Nanobody variants against a Corynebacterium ArsR regulator

The target was the ArsR DNA-binding transcription regulator from Corynebacterium, possibly a single domain of it.

Target sequence: MTSRDAHAQDDQVHGHGSAQDAPAQLCALSDDWSETFRLLGDPTRLRLLTLLHYEGPGTLSMSELADRAGVKTATASAALRLLTTAGIVTATRDGRMMRYALTDERVHRLLHHLGGTHAH

Starting nanobody, numbered sequentially along the chain: QVQLQESGGGLVQPGGSLRLSCAASGFTSNIVYQSWVRQAPGEGREWVSSIYARSGSTYYADSVKGRFTIARDNVKNTLYLLMDSLKSDDTAVYYCARYSKTASGQIEAYWGQGTQVTVSS

This is the structural model for those sequences.
Amino acid sequence: MTSRDAHAQDDQVHGHGSAQDAPAQLCALSDDWSETFRLLGDPTRLRLLTLLHYEGPGTLSMSELADRAGVKTATASAALRLLTTAGIVTATRDGRMMRYALTDERVHRLLHHLGGTHAH
Amino acid sequence: QVQLQESGGGLVQPGGSLRLSCAASGFTSNIVYQSWVRQAPGEGREWVSSIYARSGSTYYADSVKGRFTIARDNVKNTLYLLMDSLKSDDTAVYYCARYSKTASGQIEAYWGQGTQVTVSS
């Protein structure tokens, strides 16, 4: 007779160490989210992410993003570079154009749960 | 050499069904995310559906929700789009996209050449 929980997570007598590791893991998670929220806390970056969420991945170019966000191309480019370096957005070459996708699942789920909409 | 090849498009009547396939070959990198995007004549690209590799979570555009199903067969390294209850508005070229993490840790996107779906009475 087996159940999904018959395989206890391999727990080789983690006693006190396991309890201490949990708080450290929660602090590390908090630090990761703090950095993410700092990146999302910029009006231009958040607006660009909202547009990418709305239109879906691989649909918008730099110039289209800048136009829809109401900012200059240089402003959009700088913001997208920061988001790409952080791994939140992925840039892809389509001929001579760059197209962008929101590929970070955590940020995608956040925007979705906060009432962000898809065009489709 | 890496390659994505769509197939399964064709002509179908309204209310009909099709299954699109996107076979991947030559990839050694880890899949992060895959999607289907379509483009009708004279229109921009429209996102259809996505799947995240790690969680298996799927997402659909409102226009296809309940009618289309995205799925992945890891053994065949193939992405599918099962399309039911097709409408004339679904007529488009359908492209698959694959976002994979390279050895350097960067995510790169790869696109297929597309497969035509035509829904006509």
């Amino acid at each position: 007779m087996t159940s999904r929980d018959a395989h206890a997570q391999d727990d080789q007598v983690h006693g006190h160490g396991s309890a201490q590791d949990a708080p450290a893991q929660l602090c590390a998670l908090s630090d990761d989210w703090s950095e993410t929220f700092r990146l999302l806390g910029d009006p231009t970056r958040l607006r660009l992410l909202t547009l990418l969420h709305y239109e879906g991945p691989g649909t918008l170019s730099m110039s289209e993003l800048a136009d829809r966000a109401g900012v200059k191309t240089a402003t959009a480019s700088a913001a997208l570079r920061l988001l790409t370096t952080a791994g939140i957005v992925t840039a892809t070459r389509d001929g001579r154009m760059m197209r962008y996708a929101l590929t970070d699942e955590r940020v995608h789920r956040l925007l979705h749960h906060l009432g962000g909409t898809h065009a489709h | 050499q890496v390659q994505l090849q769509e197939s399964g498009g064709g002509l179908v009547q309204p209310g009909g069904s099709l299954r699109l396939s996107c076979a991947a070959s030559g990839f050694t990198s880890n899949i992060v995310y895959q999607s289907w995007v379509r483009q009708a004549p004279g229109e921009g690209r429209e996102w259809v559906s996505s799947i995240y590799a790690r969680s298996g979570s799927t997402y659909y555009a409102d226009s296809v929700k309940g009618r289309f199903t995205i799925a992945r067969d890891n053994v065949k390294n193939t992405l599918y789009l099962l399309m039911d209850s097709l409408k004339s508005d679904d007529t488009a070229v359908y492209y698959c996209a694959r976002y994979s993490k390279t050895a350097s840790g960067q995510i790169e996107a790869y696109w297929g050449q597309g497969t035509q779906v035509t829904v006509s009475s």

All structures, and all effects on binding, were computed rather than measured.

The first mutant combined Y52K in CDR2 with I107S in CDR3. Binder Y52 had rested against target E105 and H108, and I107 against target T90. It ranked lower than the starting design and could not be placed reliably on the target. Lost packing at either position could account for this.

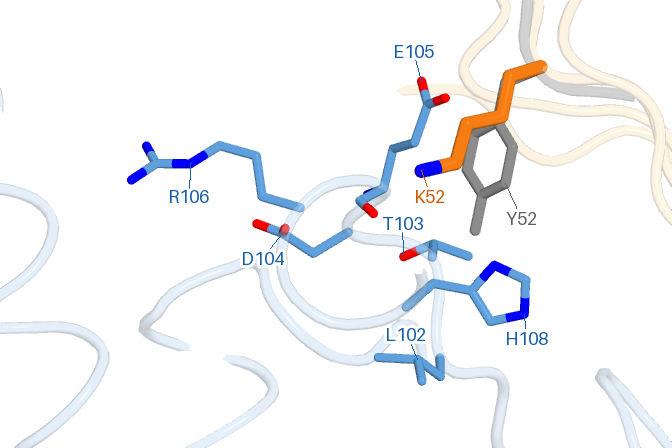
Y52K laid onto the earlier pose near target E105 and H108, with the old side chain gray, the new one orange and target residues blue. Each close-up shows one of several predicted models, with close polar atoms joined by dashes; the text goes by what most predictions agree on, which may be fewer bonds.

Y52T and Y59D replaced two CDR2 tyrosines that both touched target H108, with Y52 also reaching E105. The pair was predicted to destabilize the complex severely, and no dependable pose emerged. Removing both rings probably stripped away much of the packing against this target helix.

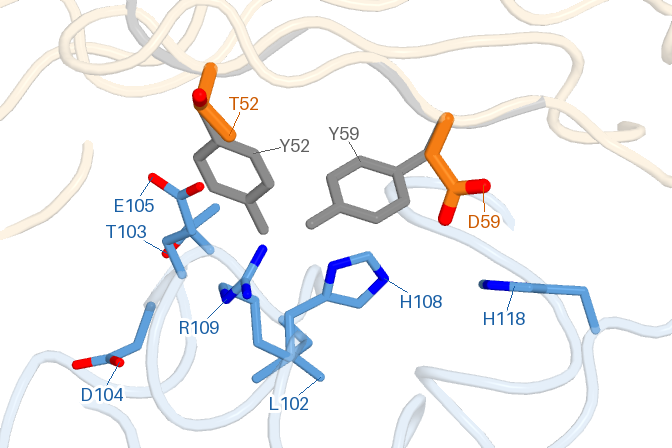
Y52T and Y59D laid onto the earlier pose, with target E105, H108 and H118.

Y99E changed the CDR3 tyrosine that lay across target T90, A101 and T103. The mutant ranked below the starting design, and its binding mode was uncertain. A carboxylate is costly to bury and was probably a poor substitute for a ring over these small, uncharged residues.

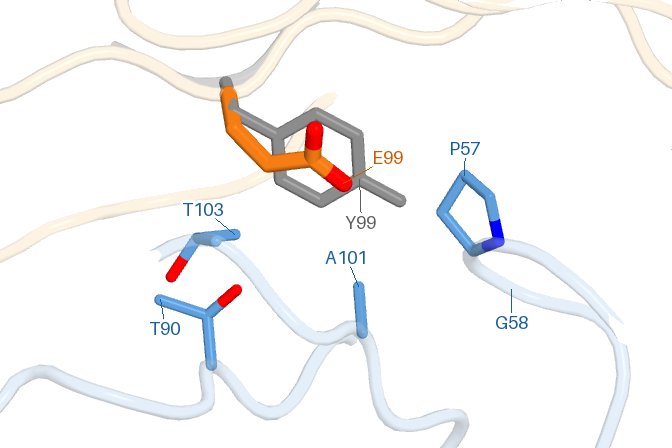
Y99E beside target T90, A101 and T103.

Y52S was paired with Y99K, altering the contact with target E105 and H108 along with that to target T90, A101 and T103. This mutant ranked far lower and yielded no trustworthy pose. Presumably a small serine and a flexible, charged lysine could not supply the broad surfaces of the tyrosines.

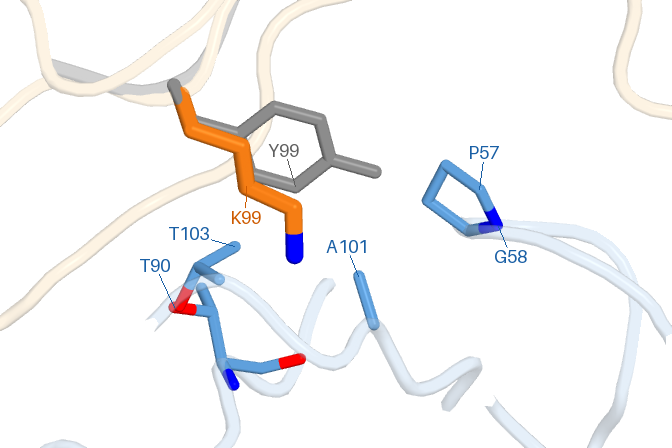
Y99K laid onto the earlier pose, with target T90, A101 and T103.

Next came Y33I in CDR1 with Y52W. Binder Y33 had leaned on target P57, and Y52 on target E105 and H108. The modelled interface improved, and this mutant became the running best. W52 kept the tyrosine's partners and added target T103 and D104, while I33 met target T103. Elsewhere, binder Y59 gained target H112 and binder Y99 gained target P57. The larger indole plausibly covered the helix and its adjoining loop more fully, though this mutant alone could not separate the two replacements.

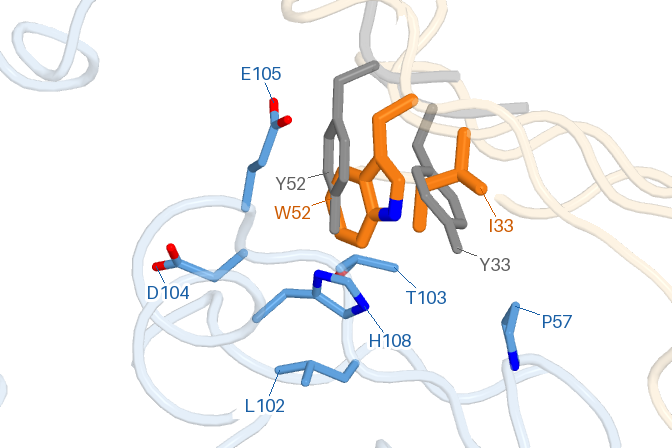
Y52W and Y33I with target P57, T103, D104, E105 and H108.

On that background, Y59L and A109S changed a tyrosine touching target H108 and H112 and a CDR3 alanine touching target T92. Together they were predicted to destabilize the complex. L59 held only H108, and binder W47 lost its contact with target H118. S109 stayed against T92 and formed a hydrogen bond to it, which apparently did not make up for the thinner packing among the target histidines.

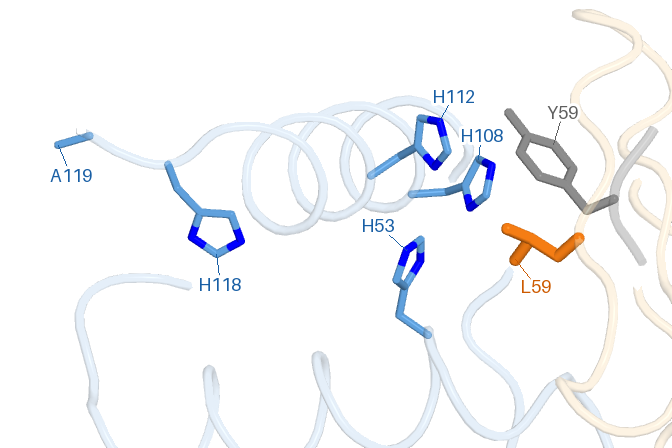
Y59L among target H108, H112 and H118.

W52Y and R54K were made together in CDR2. W52 had spanned target T103, D104, E105 and H108, whereas R54 only grazed target E105. The modelled interface deteriorated. Y52 reached just E105 and H108, and K54 had no persistent partner. Since R54 had been peripheral, the smaller ring at position 52 was the likelier cause.

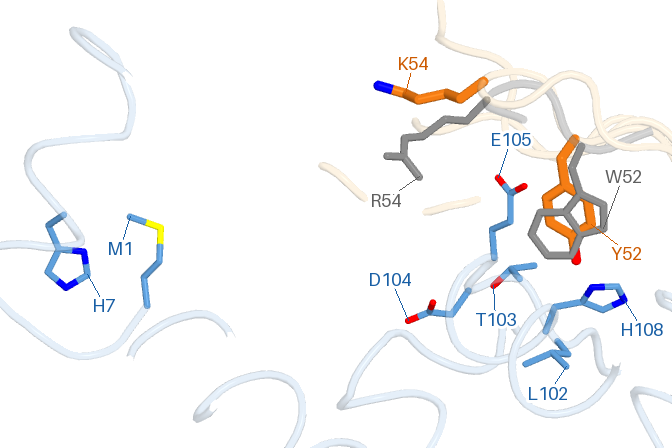
W52Y and R54K with target T103, D104, E105 and H108.

R54T and S57M involved two CDR2 residues at the margin: R54 brushed target E105, and S57 made no lasting contact. The ranking was essentially unchanged, and the running best was kept. T54 skimmed target E105 and M57 skimmed target R109, probably too lightly to matter.

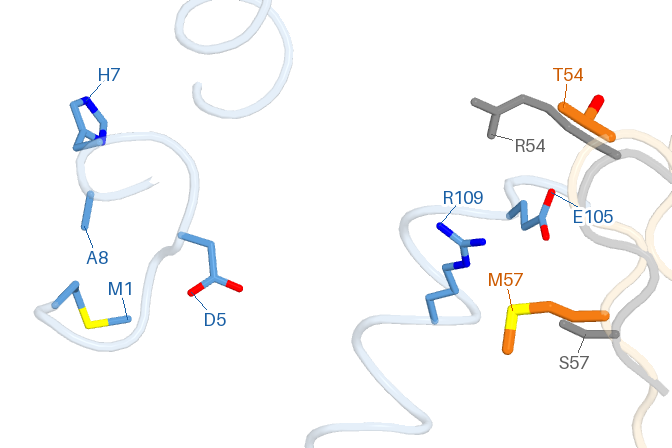
R54T and S57M near target E105 and R109.

Another mutant carried W52N and R54F, replacing the indole that covered target T103, D104, E105 and H108 and the arginine at the edge of E105. It ranked far below the running best, with no convincing placement on the target. Asparagine was likely too small and polar to stand in for tryptophan, although F54 may have contributed.

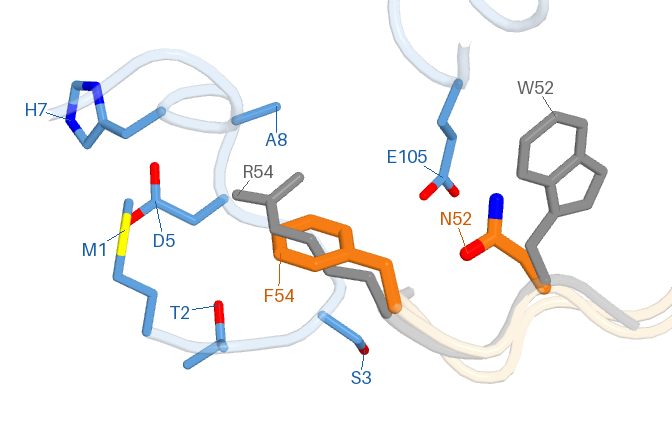
W52N and R54F laid onto the earlier pose, with target E105 and N-terminal target residues including D5 and H7.

W52H and Y99Q replaced the same tryptophan and the tyrosine that now touched target P57, A101 and T103. A large destabilization of the complex was predicted. The pose was too uncertain for contacts to be read, but shrinking two large aromatics to more polar side chains probably removed much of the buried surface.

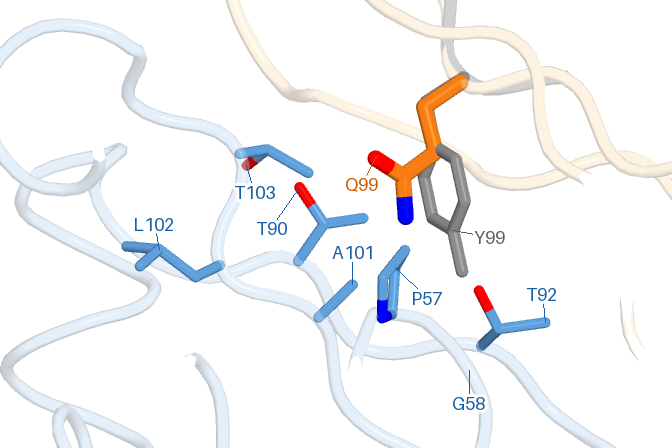
Y99Q laid onto the earlier pose, with target P57, A101 and T103.

Y99H changed only the tyrosine over target P57, A101 and T103. This mutant ranked about level with the running best and was not carried forward. H99 retained only target A101, so the contacts did not explain the tolerance. Set beside Y99E, the result suggested that a flat, largely neutral ring suited the position.

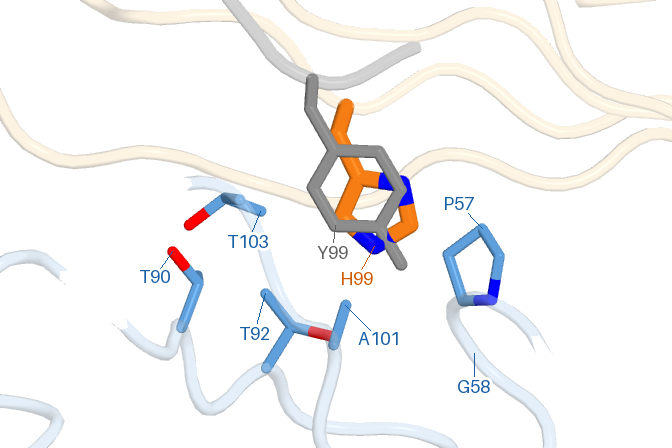
Y99H with target P57, A101 and T103.

N30S altered a CDR1 residue with no regular target partner, and the accompanying I107T altered the isoleucine on target T90. The modelled interface held roughly steady, and neither replacement was kept. S30 remained out of contact, while T107 touched target T90 and T103. Threonine is β-branched like isoleucine and may have filled the space similarly.

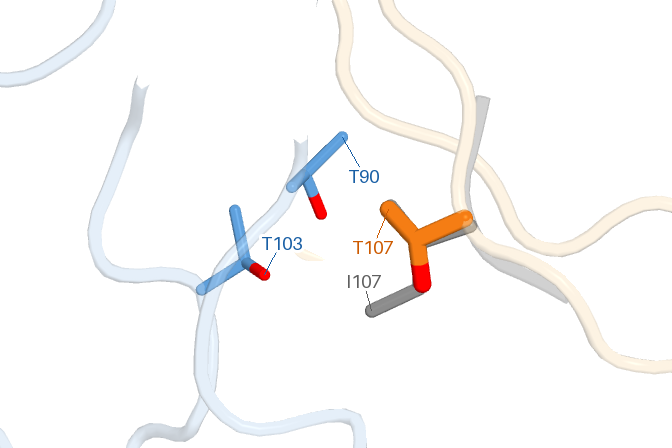
I107T beside target T90 and T103.

I33G and R54S removed the side chain resting on target T103 and shortened the one grazing target E105. The mutant ranked higher and became the running best. G33 had no stable contact, S54 still only brushed E105, and binder framework residue W111 gained a hydrogen bond to target T92. Less bulk may have let the nanobody settle differently, but neither replacement could be credited alone.

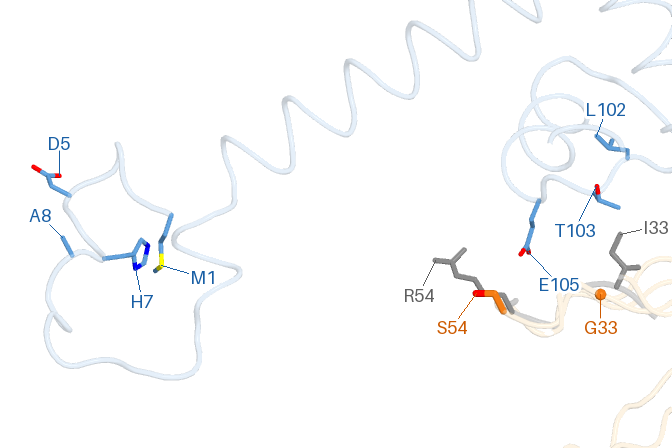
R54S and I33G near target L102, T103 and E105.

Y59N and Y99K followed. In the running best, binder Y59 lay against target H108, H112 and H118, and binder Y99 against target P57, T90, A101 and T103. The replacements were predicted to destabilize the complex greatly, and no reliable pose was found. As with the earlier mutants that lost two aromatics, polar substitutes seemed unable to replace the packing.

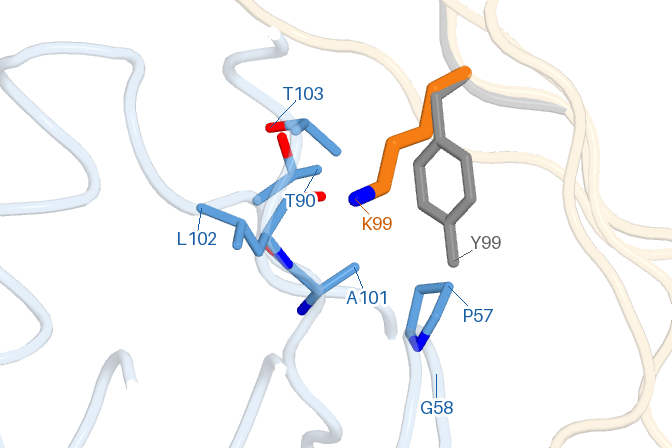
Y99K laid onto the earlier pose, with target P57, T90, A101 and T103.

G33L added a side chain where glycine had made no steady contact. It was predicted to stabilize the complex and was carried into the running best. L33 packed against target P57, as the original tyrosine had, whereas isoleucine had met target T103. Leucine branches farther from the backbone than isoleucine, which may have helped it reach the nonpolar proline ring.

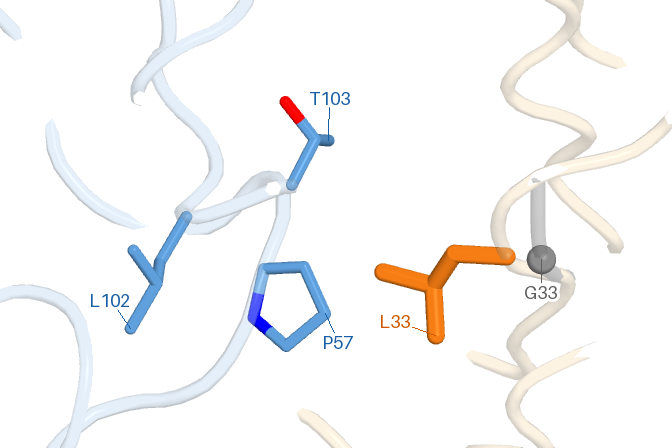
G33L with target P57, L102 and T103.

L33I and I107A changed the leucine on target P57 and the isoleucine on target T90 and T103. The modelled interface deteriorated sharply. I33 traded P57 for T103, and A107 kept only T90, although binder S54 gained a hydrogen bond to target E105. Lost nonpolar packing probably outweighed that bond, but the share of each replacement was unresolved.

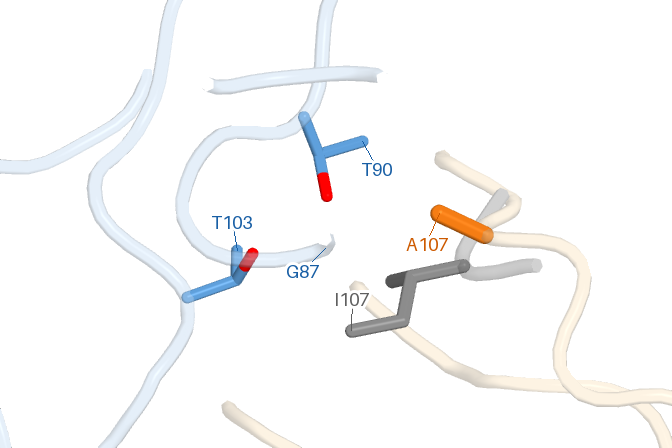
I107A with target G87, T90 and T103.

The best design overall came from the G33L mutant. It differed from the start by Y33L, Y52W and R54S, ranked far higher, and had a confidently predicted interface.

Final sequence: QVQLQESGGGLVQPGGSLRLSCAASGFTSNIVLQSWVRQAPGEGREWVSSIWASSGSTYYADSVKGRFTIARDNVKNTLYLLMDSLKSDDTAVYYCARYSKTASGQIEAYWGQGTQVTVSS

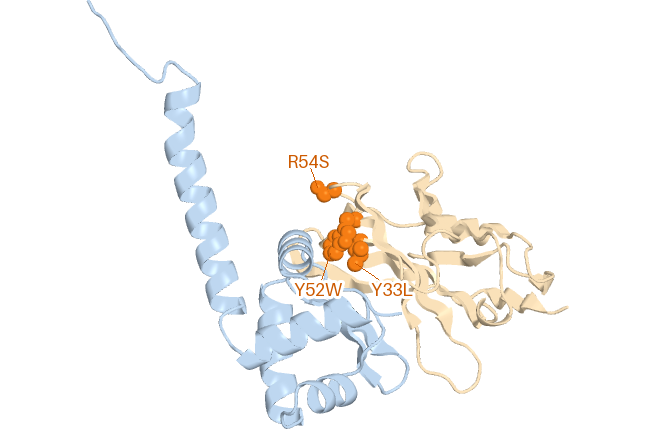
The final complex, with the target pale blue, the binder pale orange and the side chains that differ from the start as orange spheres.

The predictions favored a binder that covered this target with aromatic and aliphatic side chains. In CDR2, that meant tryptophan at 52 against target T103, D104, E105 and H108, and tyrosine at 59 among target H108, H112 and H118. Position 99 favored a ring, with tyrosine spanning target P57, T90, A101 and T103 and histidine tolerated. Leucine was preferred at 33, against target P57, while isoleucine or threonine suited 107, against target T90 and T103. Positions 30, 54 and 57 appeared peripheral.

Several other binder contacts were never varied, so their importance was untested. R45 formed a salt bridge with target D94, W47 lay against target G56, P57 and H118, and hydrogen bonds joined S55 to target E105 and R109, W111 to target T92, and the backbones of D62 and S63 to target H120.

The predictions disfavored glutamate at 99 and, on the evidence of paired replacements, smaller or charged residues at 52 and 59, lysine or glutamine at 99, and alanine or serine at 107. Mutants that gained a hydrogen bond while giving up packing at 59 or 107 still ranked lower.